The target was a DUF192 domain-containing protein from Ignavibacteria.

Target sequence: MILDNRDPEVSRTIAEKRGEDSPVSATAFRNDAQLSFTDSDGNPLADVQVEIAETEQARTQGLMGRDRMREDQGMLFIFPTQEYRSFWMANTPISLDIIFVNTDREIVTIQRNTVPYSEEGIPSTAPAMYVIEVNAGYCDRHGIREGHKAGWIRQ

Starting minibinder sequence: MTLEEMIHFLRKNASLEKLEPFGSGIYPGGGMIEMFLNAPKRTKEELKIIEKELEEIISKLENPIFKRKFKKDLEAVRKALK

In silico complex, binder last:
């Protein structure tokens, strides 16, 4: 006998099992800015909602404890100075593309498909003011390359 | 990357050792040491300056993860000095 979803008792049981008060409620992603990628001619490539990390503590934590990220989500790291940067994947369960951006909003380095949990350094090849983390393969899926641009509007 | 930029980078990253937890963000060591070592005109004098800088940083570090990572950088510099 196939259960009928129109049965009130079945519907209530399904709602209770969905875990509406989810016990895995670590830090939810914030939508601190709308970020757009454009090619060198200004044509739109993609958009993401980003959480901003702009304190030393936030930049050190990164995506720690975030075991999923939607295709349209990411993290924007804002530094006070344009300098060479090195990142890593410690305590980070999802693979990322890590995008290094200079003060002119130009992408200078893309480090693709980082290894989850890796403790190896992931450097920029030129000084960067900003870093953007998105899901691995994002840059290939959206045609984003070094020399392209990133811009954002805070929410 | 200039010698001055590398010294600043090392000191800045070392200064973060008391921040926890560490995730997909800032790498807690030199991280750039291979790029610095592979520059086409890197001199042994510059390598000795970085070796000394790393030794001083490591002597002051308390965080074992930072200490391990900077020691790895120091070993790379010492190998290049041979």
């Amino acid at each position: 006998m196939i259960l009928d979803n129109r049965d009130p008792e079945v519907s209530r049981t399904i709602a209770e099992k969905r875990g509406e008060d989810s016990p895995v409620s670590a830090t939810a992603f914030r939508n601190d800015a709308q970020l757009s990628f454009t090619d060198s001619d200004g044509n739109p490539l993609a958009d993401v909602q980003v959480e901003i990390a702009e304190t030393e503590q936030a930049r050190t934590q990164g995506l720690m404890g975030r075991d999923r990220m939607r295709e349209d989500q990411g993290m924007l790291f804002i530094f006070p100075t344009q300098e060479y940067r090195s990142f890593w994947m410690a305590n980070t369960p999802i693979s990322l593309d890590i995008i290094f951006v200079n003060t002119d909003r130009e992408i200078v380095t893309i480090q693709r498909n980082t290894v989850p949990y890796s403790e190896e350094g992931i450097p920029s090849t030129a000084p960067a003011m900003y870093v953007i983390e998105v899901n691995a393969g994002y840059c290939d899926r959206h045609g984003i390359r070094e020399g392209h641009k990133a811009g954002w509007i805070r929410q | 990357m200039t010698l001055e930029e590398m010294i600043h980078f090392l000191r800045k990253n070392a200064s973060l050792e008391k921040l926890e937890p560490f995730g997909s963000g800032i790498y807690p060591g030199g991280g750039m040491i291979e790029m610095f070592l592979n520059a086409p005109k890197r001199t042994k004098e510059e390598l000795k300056i970085i070796e000394k800088e790393l030794e001083e940083i490591i002597s002051k570090l308390e965080n074992p993860i930072f200490k391990r990572k900077f020691k790895k950088d120091l070993e790379a510099v010492r190998k290049a000095l041979k």

All structures and binding outcomes described here were computed, not measured.

## Variant 1: F9K+P28Y

F9K+P28Y scored far below the starting design, which remained the incumbent, the best design so far. Binder F9, in helix 1, had rested against target Y84 and S86, and binder loop residue P28 against target W88. The variant could not be placed reliably, so its contacts were unknown. Lysine brings charge to an aromatic contact, and replacing proline frees the backbone; either could have been responsible.

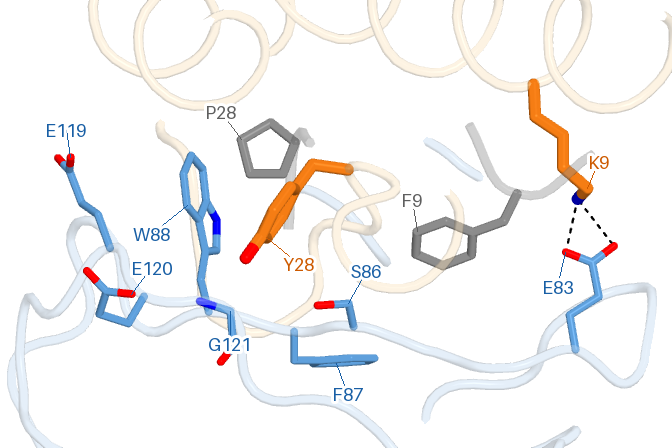
P28Y and F9K, with old side chains in gray, new ones in orange and target residues, including S86 and W88, in blue. Only one of the repeated predictions is pictured each time, with dashes for its possible hydrogen bonds; some don't hold up in repeat predictions, and the text doesn't count them.

## Variant 2: S24I+M35H

S24I+M35H was a predicted loss. In the binder loop, S24 had hydrogen-bonded to target E133, T92 and the L63 backbone, while M35 in binder helix 2 lay against target Y84 and T125. No trustworthy complex emerged. Branched, nonpolar isoleucine may have fitted poorly into serine's polar niche, though the histidine could also have contributed.

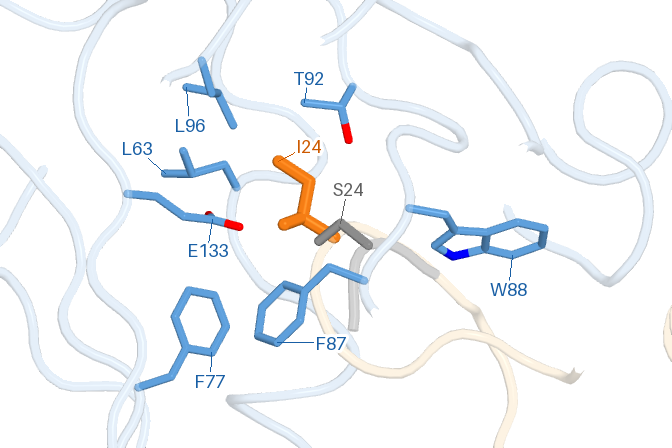
S24I among target L63, T92 and E133.

## Variant 3: S24G+K69E

S24G+K69E was predicted to be tolerated, but was not kept. Binder G24 lost the bonds to target L63 and E133, yet its backbone bonded to target A90 and T92, suggesting that a small residue could make do here. In binder helix 4, K69E replaced a salt bridge to target E119 with neighbouring negative charges. The contacts did not explain why this carried no evident net cost.

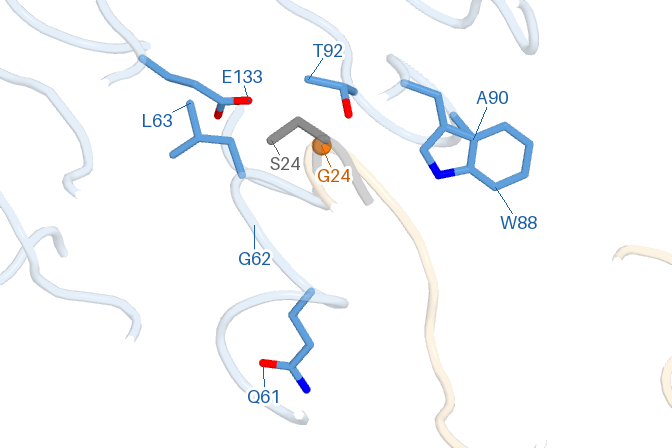
S24G near target A90, T92 and E133.

## Variant 4: G23A+Y27F

G23A+Y27F was inferior by the score. The backbone of binder G23 had bonded to target T60 and W88, and binder Y27, further along the loop, had nestled against target S86, F87, W88, E120 and G121. The new binding geometry was uncertain. Glycine permits backbone shapes that alanine resists, a plausible cause, but the removal of tyrosine's hydroxyl might also have mattered.

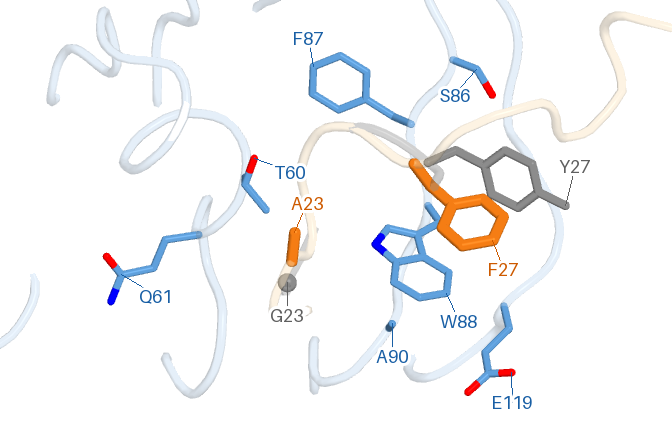
Y27F and G23A with target T60, S86, F87 and W88.

## Variant 5: P21T+M32S

P21T+M32S scored about level with the incumbent, which stayed. Binder P21 had touched target Q61 and M64; threonine retained the latter and added hydrogen bonds to target Q57 and T60. Shortening binder loop residue M32 gave up close contact with target Y84, R85, S86 and P123. The edits may have offset each other, or each may have mattered little.

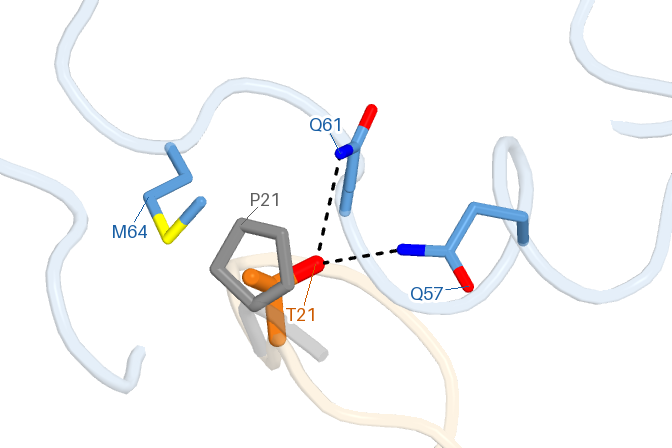
P21T beside target Q57, Q61 and M64.

## Variant 6: N13S+M35L

N13S+M35L brought a predicted gain and became the incumbent. Position 13, in binder helix 1, had no persistent target contact before or after. Binder L35 still met target Y84 but no longer T125, and packing of binder F9 and K69 against target Y84 and W88, respectively, disappeared. These contacts did not account for the gain; perhaps the less flexible leucine steadied helix 2.

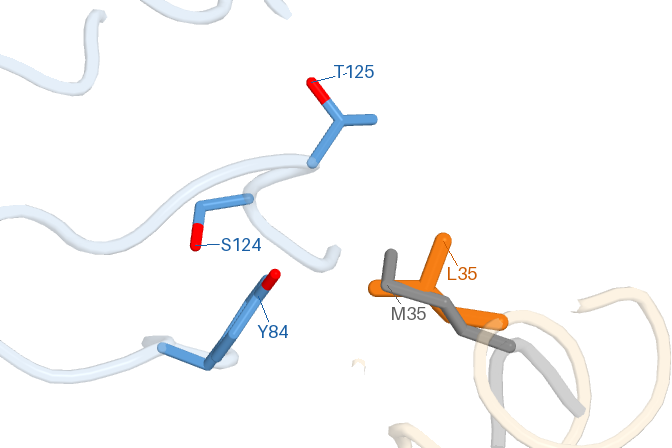
M35L near target Y84, S124 and T125.

## Variant 7: E5K+L19Y

E5K+L19Y was predicted to be severely damaging. In the incumbent, E5 of binder helix 1 leaned on target Y84, and loop residue L19 on target E56 and T60. The variant gave no dependable arrangement to inspect. Tyrosine may have been too bulky for leucine's place, or the charge reversal may have disturbed the helix.

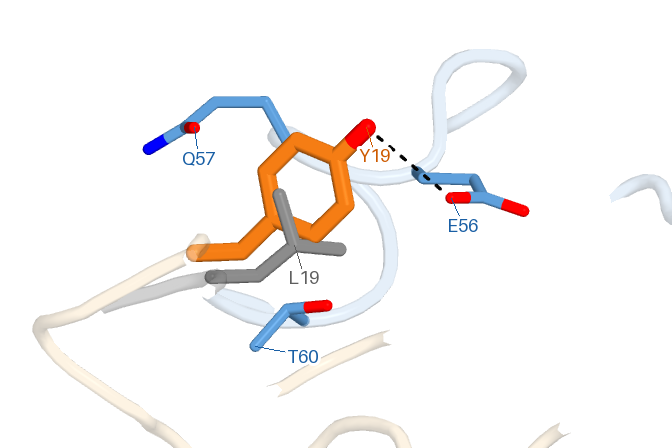
L19Y with target E56, Q57 and T60.

## Variant 8: E5D+P28R

E5D+P28R scored below the incumbent. Binder D5 preserved the contact with target Y84, but binder R28 left target W88 and only grazed S86. Links from binder K12, E20 and P21 to target E56, Q57 and M64, respectively, also vanished. This pointed toward the exchange of rigid proline for flexible arginine, without isolating it.

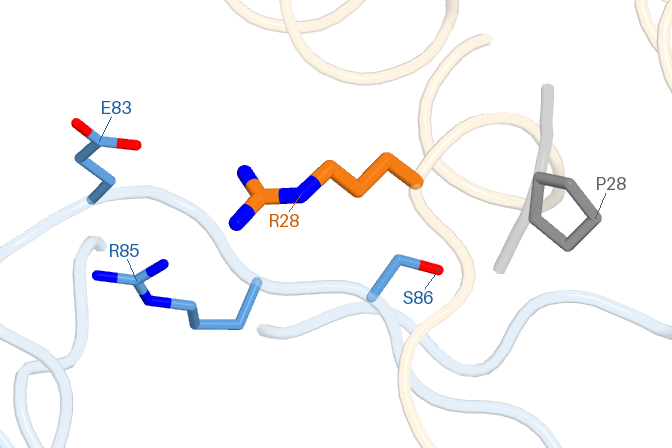
P28R near target E83, R85 and S86, with the old binder laid onto the new pose.

## Variant 9: I26M+P28N

I26M+P28N was predicted to be harmful. Binder loop residue I26 had fitted against target R59, T60 and F79. Methionine kept only the F79 packing, and traded a backbone hydrogen bond to target W88 for one to R59. Binder N28 also lost proline's contact with target W88, so a looser hold on that tryptophan was a plausible cause.

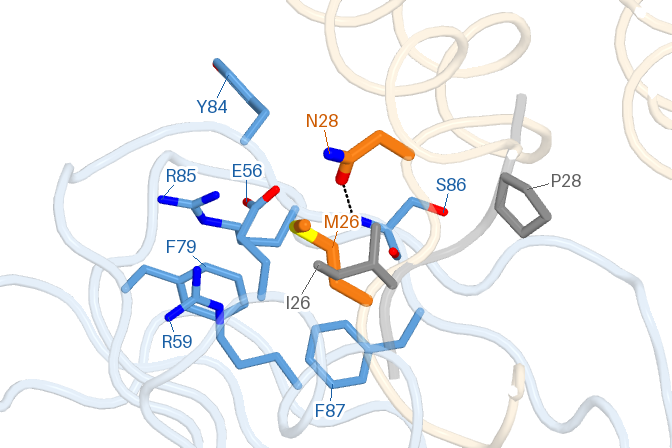
I26M and P28N with target R59, F79 and S86.

## Variant 10: F22Y+M32S

F22Y+M32S was predicted to be harmless and left the incumbent in place. In the binder loop, Y22 reproduced phenylalanine's contacts with target T60 and W88 and its backbone bond to target N91, as a conserved ring might. Binder S32 again only brushed the target. A second even result with M32S suggested that methionine's packing there was dispensable.

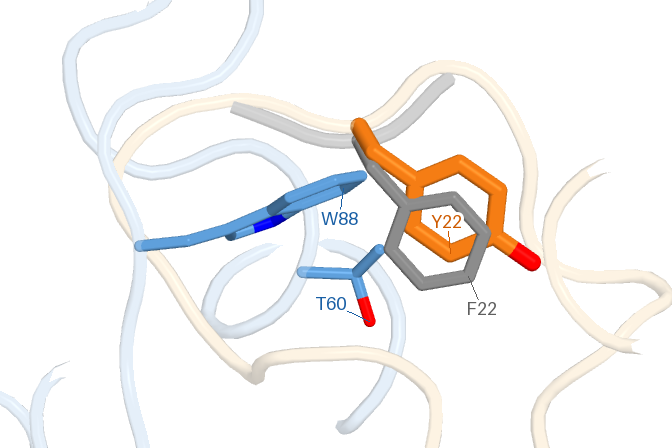
F22Y beside target T60 and W88.

## Variant 11: P21N+I65W

P21N+I65W was superior by the score, and both edits were carried forward. Binder N21 stayed against target M64 but left Q61. In binder helix 4, I65 had scarcely reached target W88, whereas tryptophan lay against it and hydrogen-bonded to target E119. Binder R68 lost its salt bridge to that glutamate, while binder K69 gained one to target E120.

Tryptophan's broad ring and NH donor suit a patch with an aromatic residue beside an acidic one. That made I65W the likelier contributor, although neither edit was tried alone.

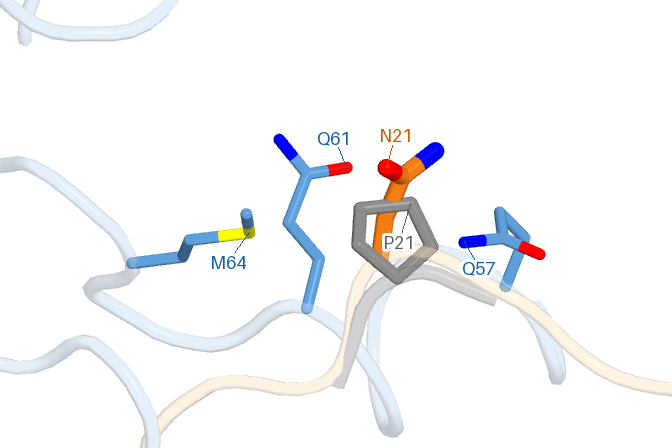
P21N next to target Q57, Q61 and M64.

## Variant 12: F22N+P28M

A large predicted loss followed F22N+P28M. Binder F22 and P28 had both touched target W88, and with both replaced the binder had no reliable placement. Unlike the tolerated tyrosine, asparagine removed the ring at position 22, while methionine removed proline's constraint. Either change could have undone the fit around the target tryptophan.

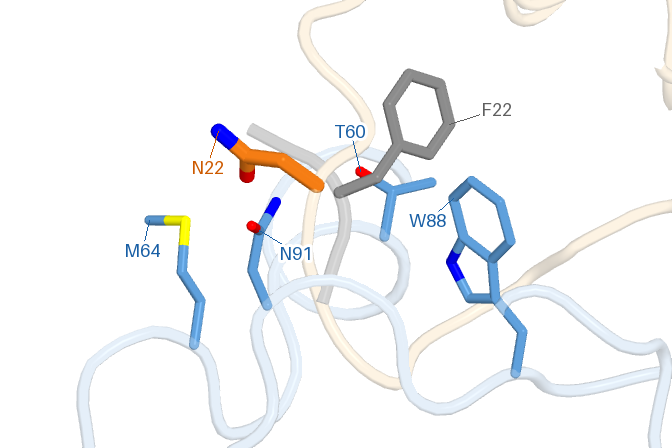
F22N among target T60, M64, W88 and N91.

## Variant 13: I26V+A76I

I26V+A76I was predicted to be advantageous and took over as the incumbent. Binder V26 retained the backbone bonds to target R59 and W88 and the packing against R59 and F79, and added target F87. Valine keeps the branching near the backbone that methionine lacked, and its smaller size may have let the loop settle. Position 76, in binder helix 4, made no lasting target contact either way, but could have helped within the fold.

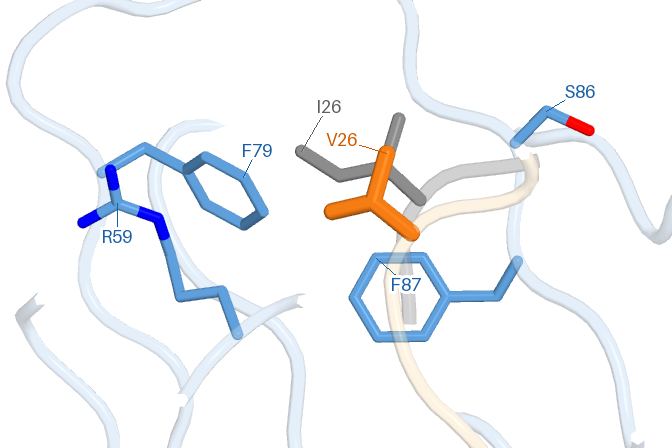
I26V with target R59, F79 and F87.

## Variant 14: Y27L+P28V

Y27L+P28V was far inferior by the score. Binder L27 merely skimmed target S86, surrendering tyrosine's backbone bond there and its broad packing surface. Binder V28 made no consistent contact, and neighbouring V26 lost its bond to target W88. Hydrophobic character alone apparently could not replace the shapes of tyrosine and proline together.

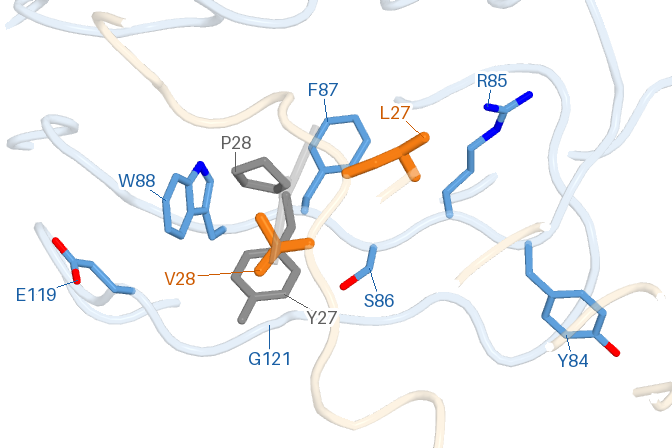
Y27L and P28V near target S86, F87, W88 and G121.

## Variant 15: G23Y+Y27W

G23Y+Y27W produced a steep predicted loss. The binder shifted on the target, and its Y23 lacked glycine's backbone bonds to target T60 and W88. Binder W27 still met target W88 and G121 but no longer bonded to S86. The added bulk probably pushed the loop out of place, and a new salt bridge from binder K12 to target E83 did not compensate.

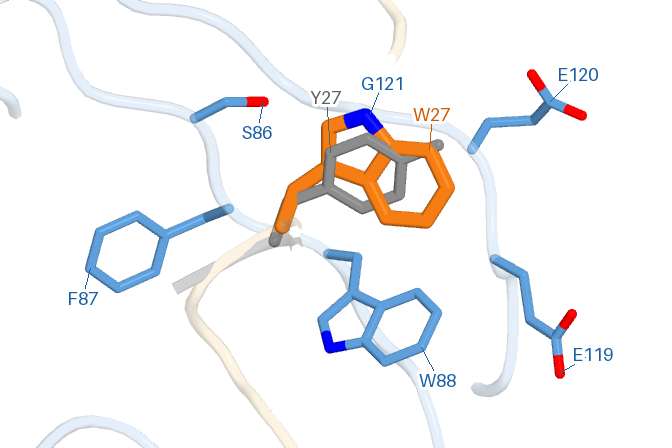
Y27W beside target S86, W88 and G121.

## Variant 16: E20H+L35Y

E20H+L35Y scored far below the incumbent. Binder loop residue H20 kept the backbone bond to target Q57 and added packing against target N5, R6 and Q57. Binder Y35, however, left target Y84, and the salt bridge from binder K69 to target E120 broke. Tyrosine may not have fitted leucine's space, though the histidine could not be cleared simply because it added contacts.

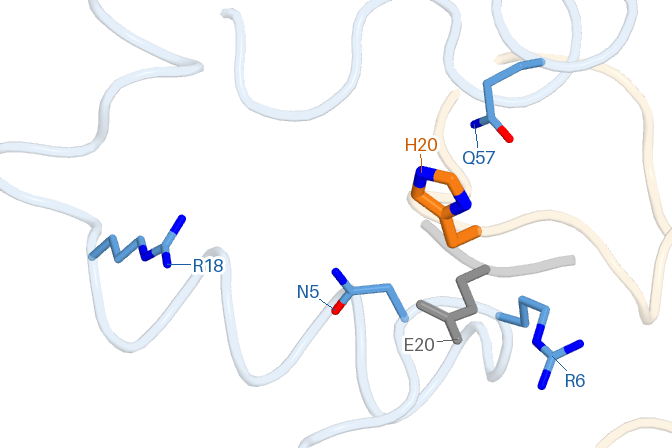
E20H with target N5, R6, R18 and Q57.

## The final design

Variant 13 was the best overall. It carried N13S+P21N+I26V+M35L+I65W+A76I, scored far above the starting design and had a confidently predicted interface.

Final sequence: MTLEEMIHFLRKSASLEKLENFGSGVYPGGGMIELFLNAPKRTKEELKIIEKELEEIISKLENPWFKRKFKKDLEIVRKALK

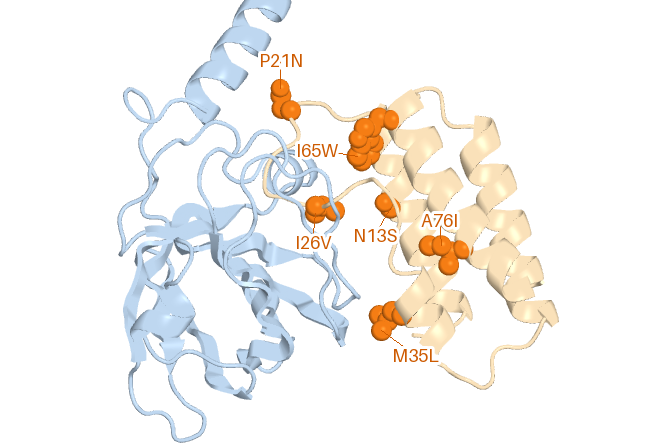
The whole final complex, with the target in pale blue, the binder in pale orange and side chains that differ from the start as orange spheres.

## What the predictions favored

The predictions favored a binder whose loop, from position 22 to 28, hydrogen-bonded to the target backbone and fitted around target W88. The preferred loop had an aromatic ring at 22, glycine at 23, a small residue at 24, a compact branched side chain at 26, tyrosine at 27 and proline at 28. Binder G25 also bonded to target W88 but was never varied.

Around that loop, the favored designs had leucine at 35 against target Y84 and tryptophan at 65 against target W88 and E119. Binder positions 21 and 32 accepted small polar residues.

The predictions argued against enlarging G23, putting isoleucine at 24, removing the ring at 22, replacing Y27, or placing histidine or tyrosine at 35. Because edits always came in pairs, these preferences remained inferences. The most repeated warning concerned binder P28: every variant that replaced it was a predicted loss.